A minibinder against a phage tail assembly protein

The surface covered by this 82-residue minibinder lies on a phage tail assembly protein from Pseudomonadota. It is mostly helical, with leucine, valine and methionine side chains set among small and polar residues, and it extends into the loops near the C terminus.

Target sequence: MTEPTKVMLDTPIQRGKTEITEITLTKPQSGALRGVKLADLLEMDYSAVATVLPRVSTPSLTPQEISEMDPADFTQLAGGIVSFLLPKSALESRPV

Starting binder sequence: SAAEAARIRFIVETMGRAANRVYDELKAGRSSETRPQVILKLKVNADFLEILKRYLHGRNRELYNLTASVIRTINAQIRDLQ

The two are predicted to dock like this:
Amino acid sequence: MTEPTKVMLDTPIQRGKTEITEITLTKPQSGALRGVKLADLLEMDYSAVATVLPRVSTPSLTPQEISEMDPADFTQLAGGIVSFLLPKSALESRPV
Amino acid sequence: SAAEAARIRFIVETMGRAANRVYDELKAGRSSETRPQVILKLKVNADFLEILKRYLHGRNRELYNLTASVIRTINAQIRDLQ
Repeated sequence: MTEPTKVMLDTPIQRGKTEITEITLTKPQSGALRGVKLADLLEMDYSAVATVLPRVSTPSLTPQEISEMDPADFTQLAGGIVSFLLPKSALESRPV
Repeated sequence: SAAEAARIRFIVETMGRAANRVYDELKAGRSSETRPQVILKLKVNADFLEILKRYLHGRNRELYNLTASVIRTINAQIRDLQ
């Protein structure tokens, strides 16, 4: 089961005529985590997050865009990835 | 279950260590991150730990207490930096 997480960017990313203001993160499949340690993601390590972000973001972020983005936006996106690492039962137990 | 408890313990301990590290590095002047970036990271960690703490209430007293202790430390770190 995957539930997308939407992150509004404080600083929009420019792609030619297009301006990206929102990133949708989808729950990573096992292949999306290939080559990345779980602990590094939980620590929001730059290299770990930058490796996973292109694999789970829509639109898919490029390494260049990740390296140049607003640090606050990067941290929010990292938090979005971390949220997928929490046990599903813990997320579902929140009050309705 | 024992597997779920082990996973939650790993997450709580890893987030606690990460928070202590970024806080200590900032205080020592060794951080490559700015004060606002560190505060944001600490808040994100605390928010996730609050979710875990609420889930653990009535389910695992030892992990609930550990999680609550880590949250208290992180909240103190946030207050110190603000």

The structures described here were predicted and the outcomes computed from their interfaces; nothing was measured.

In the starting model, the binder's first helix laid F10, I11 and T14 against target L42, and its R21 formed a salt bridge with target E43. The second helix ran L40, V44, F48, I51 and Y55 across the target from A72 to S93. Each step modified the running best, initially this design, and only improvements were carried forward.

In step 1, introducing M15I on the first helix was predicted to lower binding. Methionine had only grazed target L42, V82 and L86. Isoleucine settled against L42, but binder I11, F48 and I51 lost contact with target L86, G79 and L91, respectively, which may have outweighed the new packing.

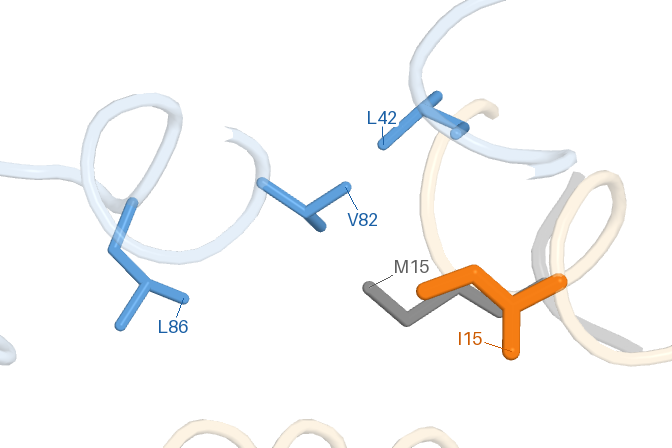
M15I, with the old side chain in gray, the new one in orange, and target L42, V82 and L86 in blue. Throughout, dashed lines are the polar contacts of just the one model drawn; the text counts only contacts that most of the models share.

The step 2 variant, I8V with Q37Y, was modelled as strongly affinity-reducing. Binder position 8 still met target P87, and position 37 still met target P71. These largely unchanged contacts do not explain the drop, and neither substitution was tried alone.

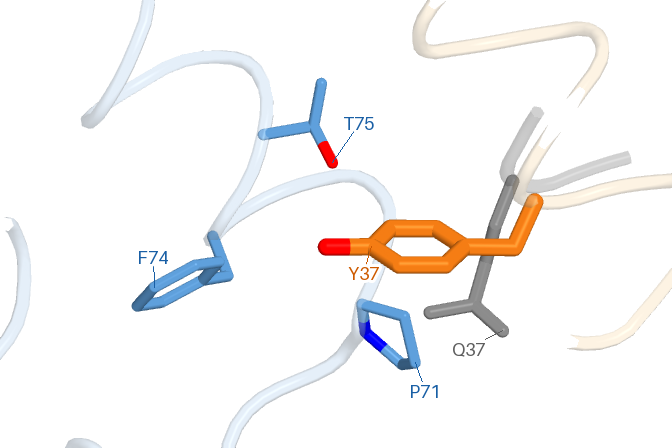
Q37Y beside target P71, F74 and T75.

The computed effect of R7F with L40H on binding, in step 3, was strongly negative. Binder R7 had hydrogen-bonded to the backbone of target L85, while L40 rested on target A72 and T75. Phenylalanine cannot make that bond, but the variant could not be placed reliably, so its contacts are unknown.

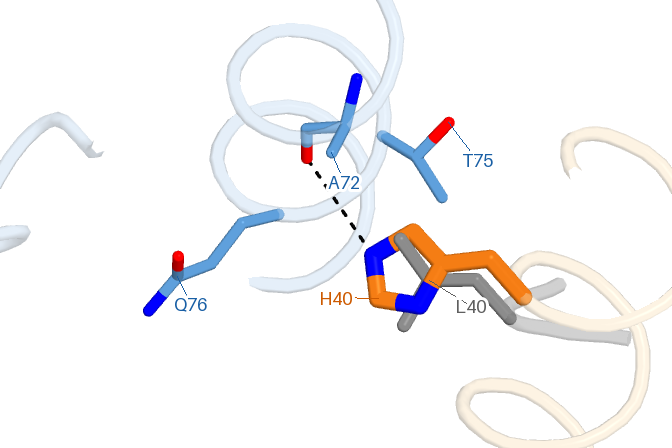
L40H beside target A72, T75 and Q76.

Introducing L40S in step 4 was predicted to lower binding sharply. Serine only brushed target T75, giving up leucine's packing there and on A72, and binder F10 and I51 lost contacts farther away. The starting design apparently depended on how leucine fitted this spot.

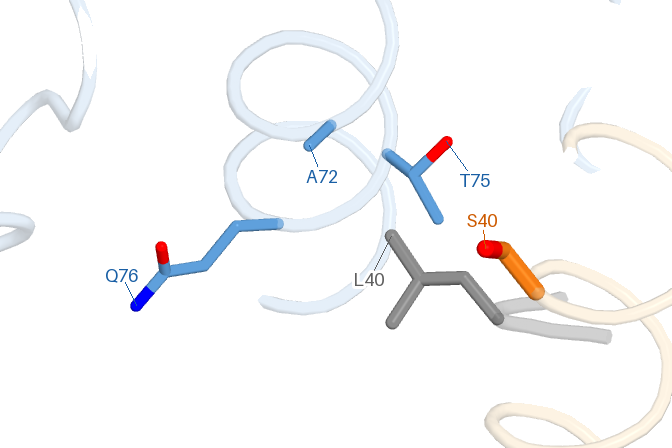
L40S with target A72, T75 and Q76.

In step 5, L40H alone was a strongly affinity-reducing change in the modelled complex. With a more polar ring replacing the leucine on target A72 and T75, there was again no dependable binding geometry. Histidine was thus enough to unsettle this design without R7F.

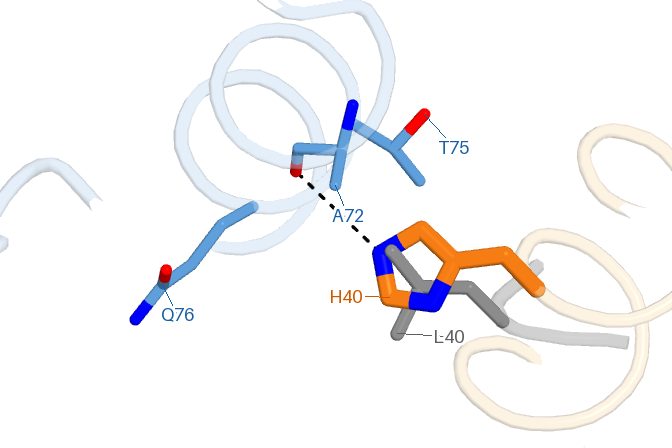
L40H near target A72, T75 and Q76.

The predicted effect of I51E on binding, in step 6, was strongly negative. Isoleucine had leaned on target L91, whereas glutamate scarcely reached target L86, and the hydrogen bond from binder E4 to target S89 disappeared. A charge without a polar partner among these leucines was probably costly.

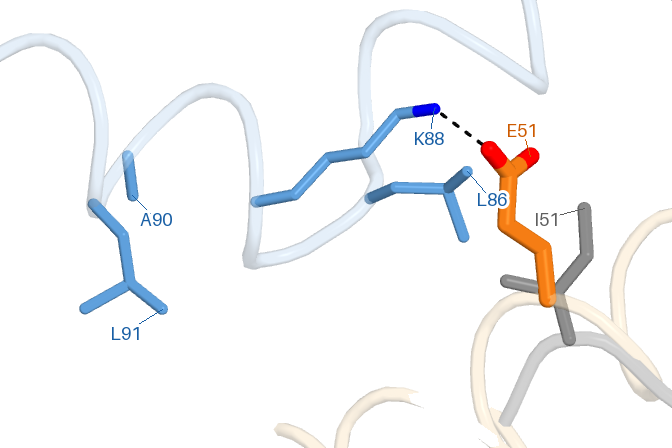
I51E among target L86, K88, A90 and L91.

Introducing P36A with I51E in step 7 was also expected to lower binding greatly. Binder position 36 had no persistent contact as either proline or alanine, and E51 had none to replace the packing on target L91. Alanine generally suits a helix, but it did not rescue the glutamate.

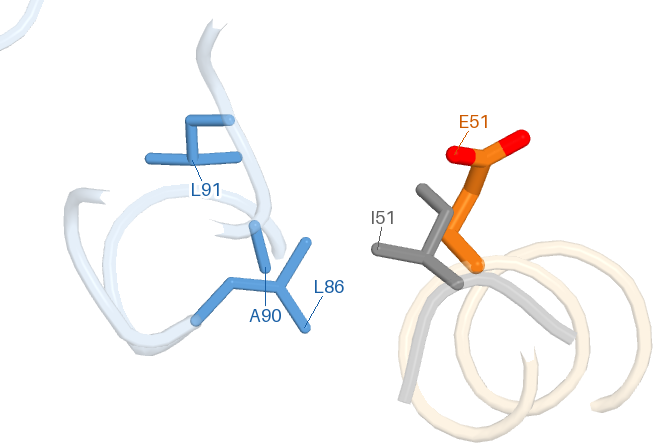
I51E with target L86, A90 and L91.

The step 8 variant, L40H with F48L, was modelled as strongly affinity-enhancing and became the running best. H40 kept leucine's contacts with target A72 and T75 and added packing and a hydrogen bond to Q76. F48 had spanned target G79, V82, S83 and L86; the smaller leucine retained V82 and S83. Meanwhile binder M15 closed onto target L42 and V82, and binder V44 onto target T75.

Since L40H alone had fared so poorly, F48L made the difference when histidine was present, perhaps by letting the helices seat more closely. F48L was never tried alone, and both substitutions were carried forward.

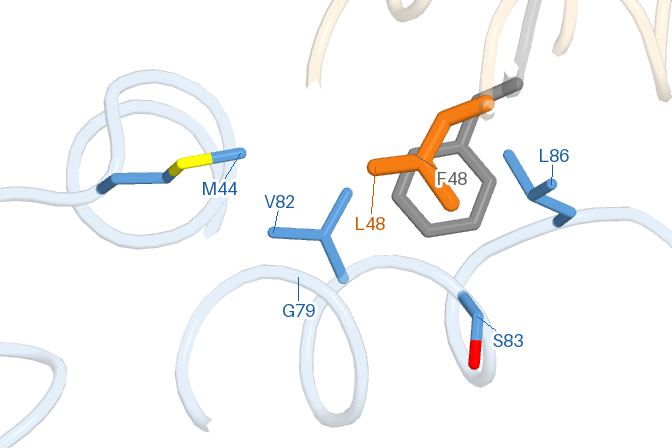
F48L among target M44, G79, V82, S83 and L86.

In step 9, the computed effect of M15I on binding was roughly neutral. Isoleucine gave up methionine's packing on target L42 and V82, merely skimming L42. Those recently acquired contacts therefore seemed to contribute little, though M15 stayed.

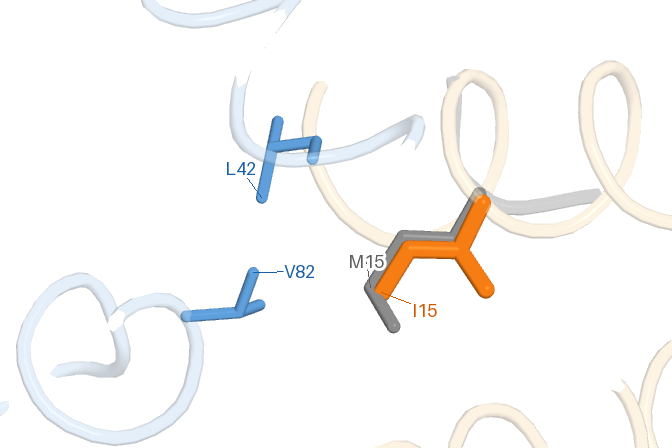
M15I beside target L42 and V82.

Introducing H40F in step 10 was predicted to leave binding intact. Phenylalanine covered target A72, T75 and Q76 as histidine had, without the hydrogen bond. Either that bond was dispensable or the more hydrophobic ring compensated for it.

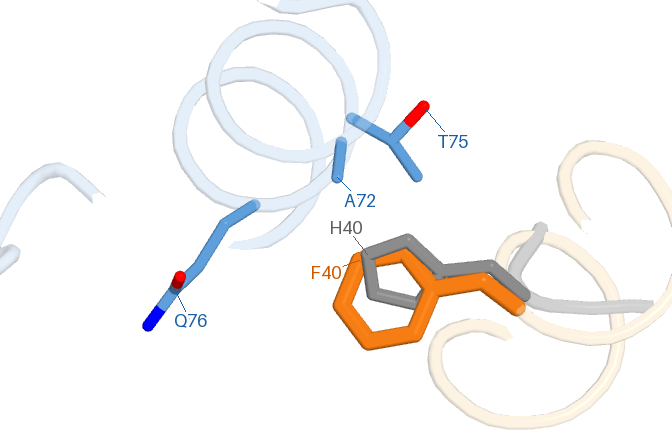
H40F against target A72, T75 and Q76.

The step 11 pair, H40K and L48Q, was strongly affinity-reducing in the model. Lysine kept the hydrogen bond to target Q76 but left A72. Glutamine bonded to the backbone of target G79 and stayed on S83 but left V82. Polar groups were plausibly poor replacements for nonpolar packing, although the two effects cannot be separated.

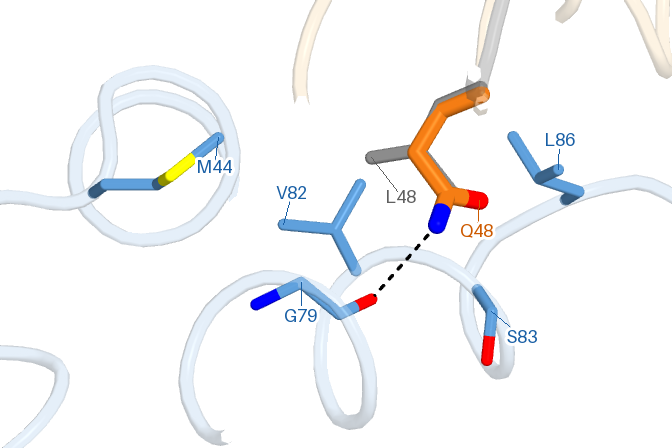
L48Q among target M44, G79, V82, S83 and L86.

The predicted effect of V44H on binding, in step 12, was strongly negative. Valine had sat against target M44 and T75; histidine kept M44 and reached G79, hydrogen-bonding to its backbone. Binder M15 lost its packing and binder Q37 left target P71, suggesting that the larger, polar ring disturbed the seating of both helices.

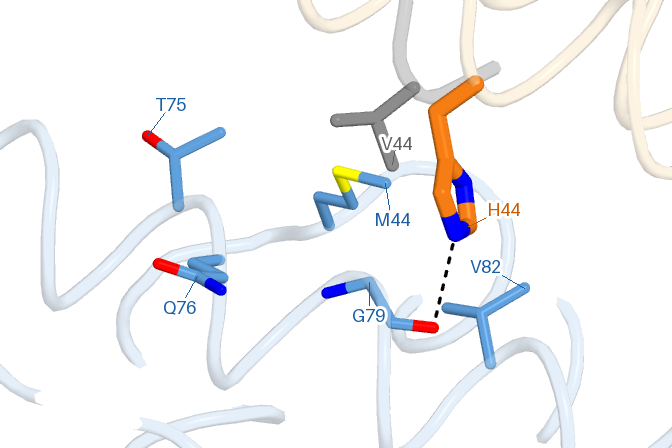
V44H with target M44, T75, Q76, G79 and V82.

Introducing H40N in step 13 was expected to leave binding about the same. Asparagine lost the bond to target Q76 and only grazed A72 and T75. Given the earlier cost of serine, position 40 appeared much more forgiving once the binder carried L48.

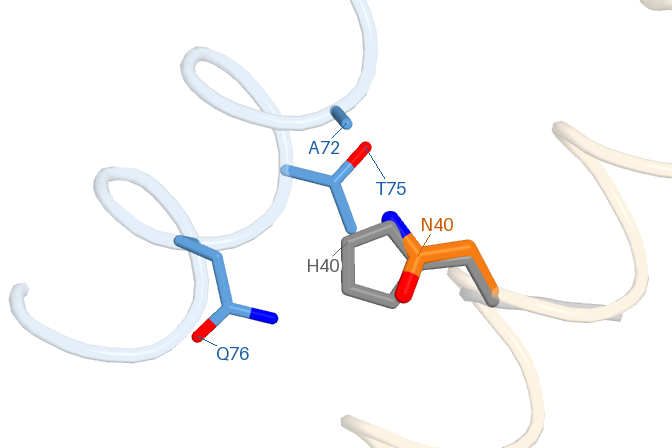
H40N beside target A72, T75 and Q76.

The step 14 variant, A18V with R21K, was computed to be affinity-reducing. Valine still touched target E43 and lysine preserved the salt bridge to it, but binder T14 lost target A39 and binder M15 lost target V82. The first helix may have shifted, though neither substitution can be singled out.

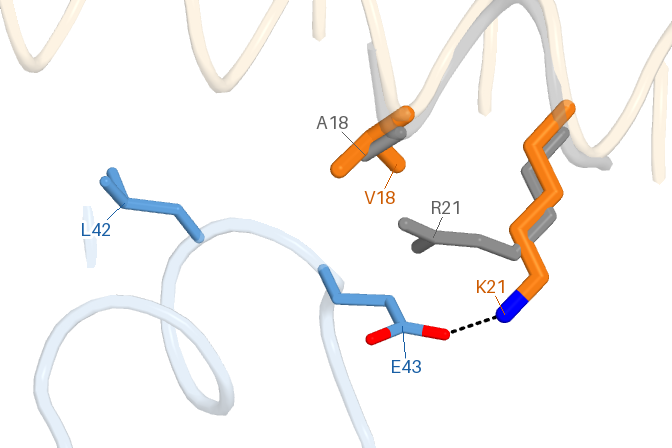
A18V and R21K beside target L42 and E43.

In step 15, the modelled effect of I51E on binding was about neutral. In the running best, I51 lay against target L86, A90 and R94. Glutamate kept L86 and hydrogen-bonded to target S83, a polar partner it had lacked earlier, which may explain why it was now tolerated. I51 was retained.

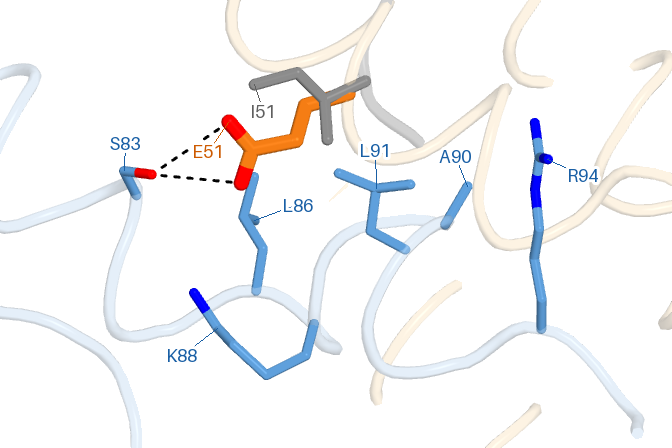
I51E with target S83, L86, K88, A90, L91 and R94.

Introducing I51F in step 16 was predicted to lower binding. The ring kept target A90 and R94 and reached P95, but both it and binder L52 came off target L86. Since the tolerated glutamate had stayed on L86, that contact from position 51 may matter more than extra reach.

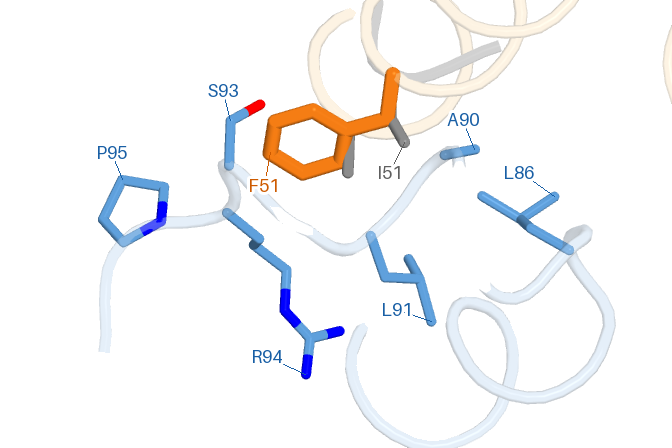
I51F among target L86, A90, L91, S93, R94 and P95.

The step 17 combination, R21N with L48G, was modelled as strongly affinity-reducing. Asparagine removed the charge that paired with target E43, while glycine removed the side chain on target V82 and S83 and probably weakened the helix. No trustworthy arrangement emerged, and either substitution could have been responsible.

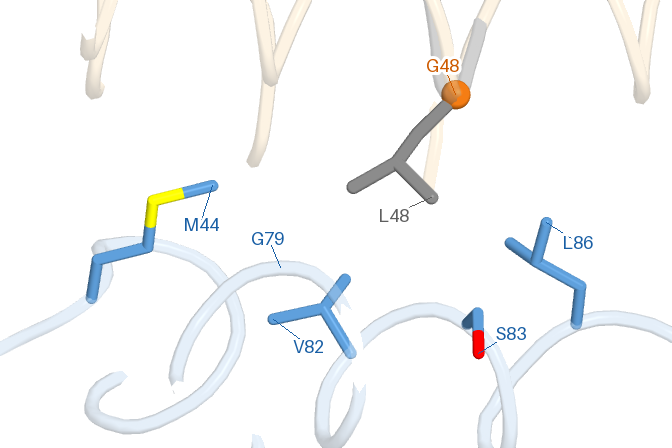
L48G, laid onto the earlier design's pose, with target M44, G79, V82, S83 and L86.

The predicted effect of N45W on binding, in step 18, was positive, and this variant became the running best. Asparagine had hardly reached target M44 from the second helix. Tryptophan lay against target E43 and M44 and hydrogen-bonded to the backbone of L42, while binder T14 gained target E43. The indole's broad face and NH donor probably outweighed the packing lost at binder M15 and V44.

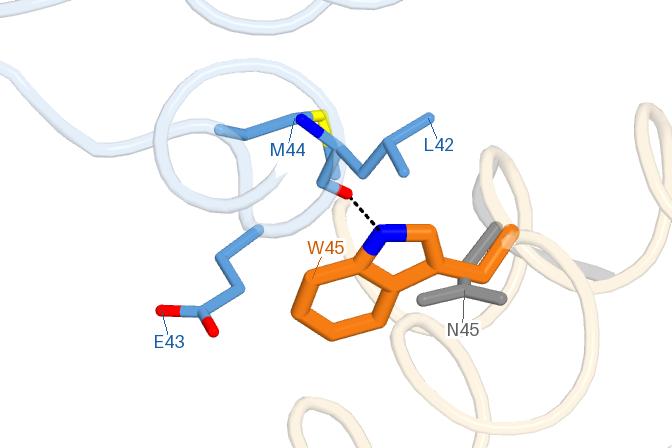
N45W against target L42, E43 and M44.

The best design overall carried L40H, F48L and N45W. It was predicted to bind far better than the start, with a confidently modelled interface.

Final binder sequence: SAAEAARIRFIVETMGRAANRVYDELKAGRSSETRPQVIHKLKVWADLLEILKRYLHGRNRELYNLTASVIRTINAQIRDLQ

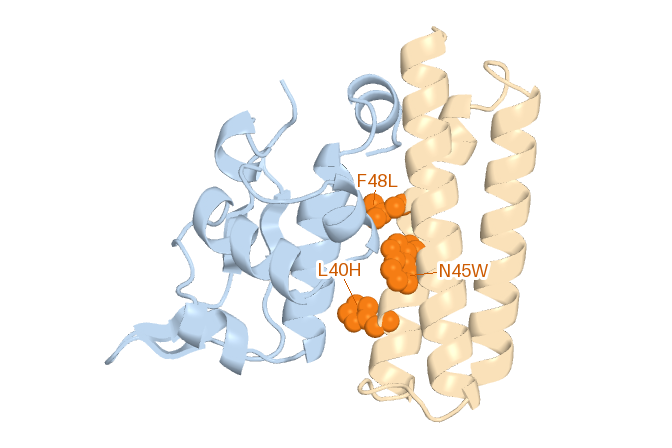
The final complex, with the target in pale blue, the binder in pale orange and the side chains that differ from the start as orange spheres.

For this target, the predictions favored two helices presenting a largely nonpolar face. On the binder's first helix, F10, I11 and T14 covered target L42, flanked by R7 bonding to the backbone of target L85 and R21 pairing with target E43. Those arginines were changed only alongside other residues, so their individual value remains uncertain. On the second helix, the favored side chains were a compact valine at 44, a tryptophan at 45 reaching target L42 to M44, a leucine at 48 on target V82 and S83, and a residue at 51, such as isoleucine, that stayed on target L86. With L48 present, binder position 40 accepted histidine, phenylalanine or asparagine.

The predictions argued against histidine at binder position 44, phenylalanine or an unpartnered charge at 51, serine or histidine at 40 while F48 remained, and, on paired evidence only, glutamine or glycine at 48. They favored a good overall fit more consistently than an added hydrogen bond.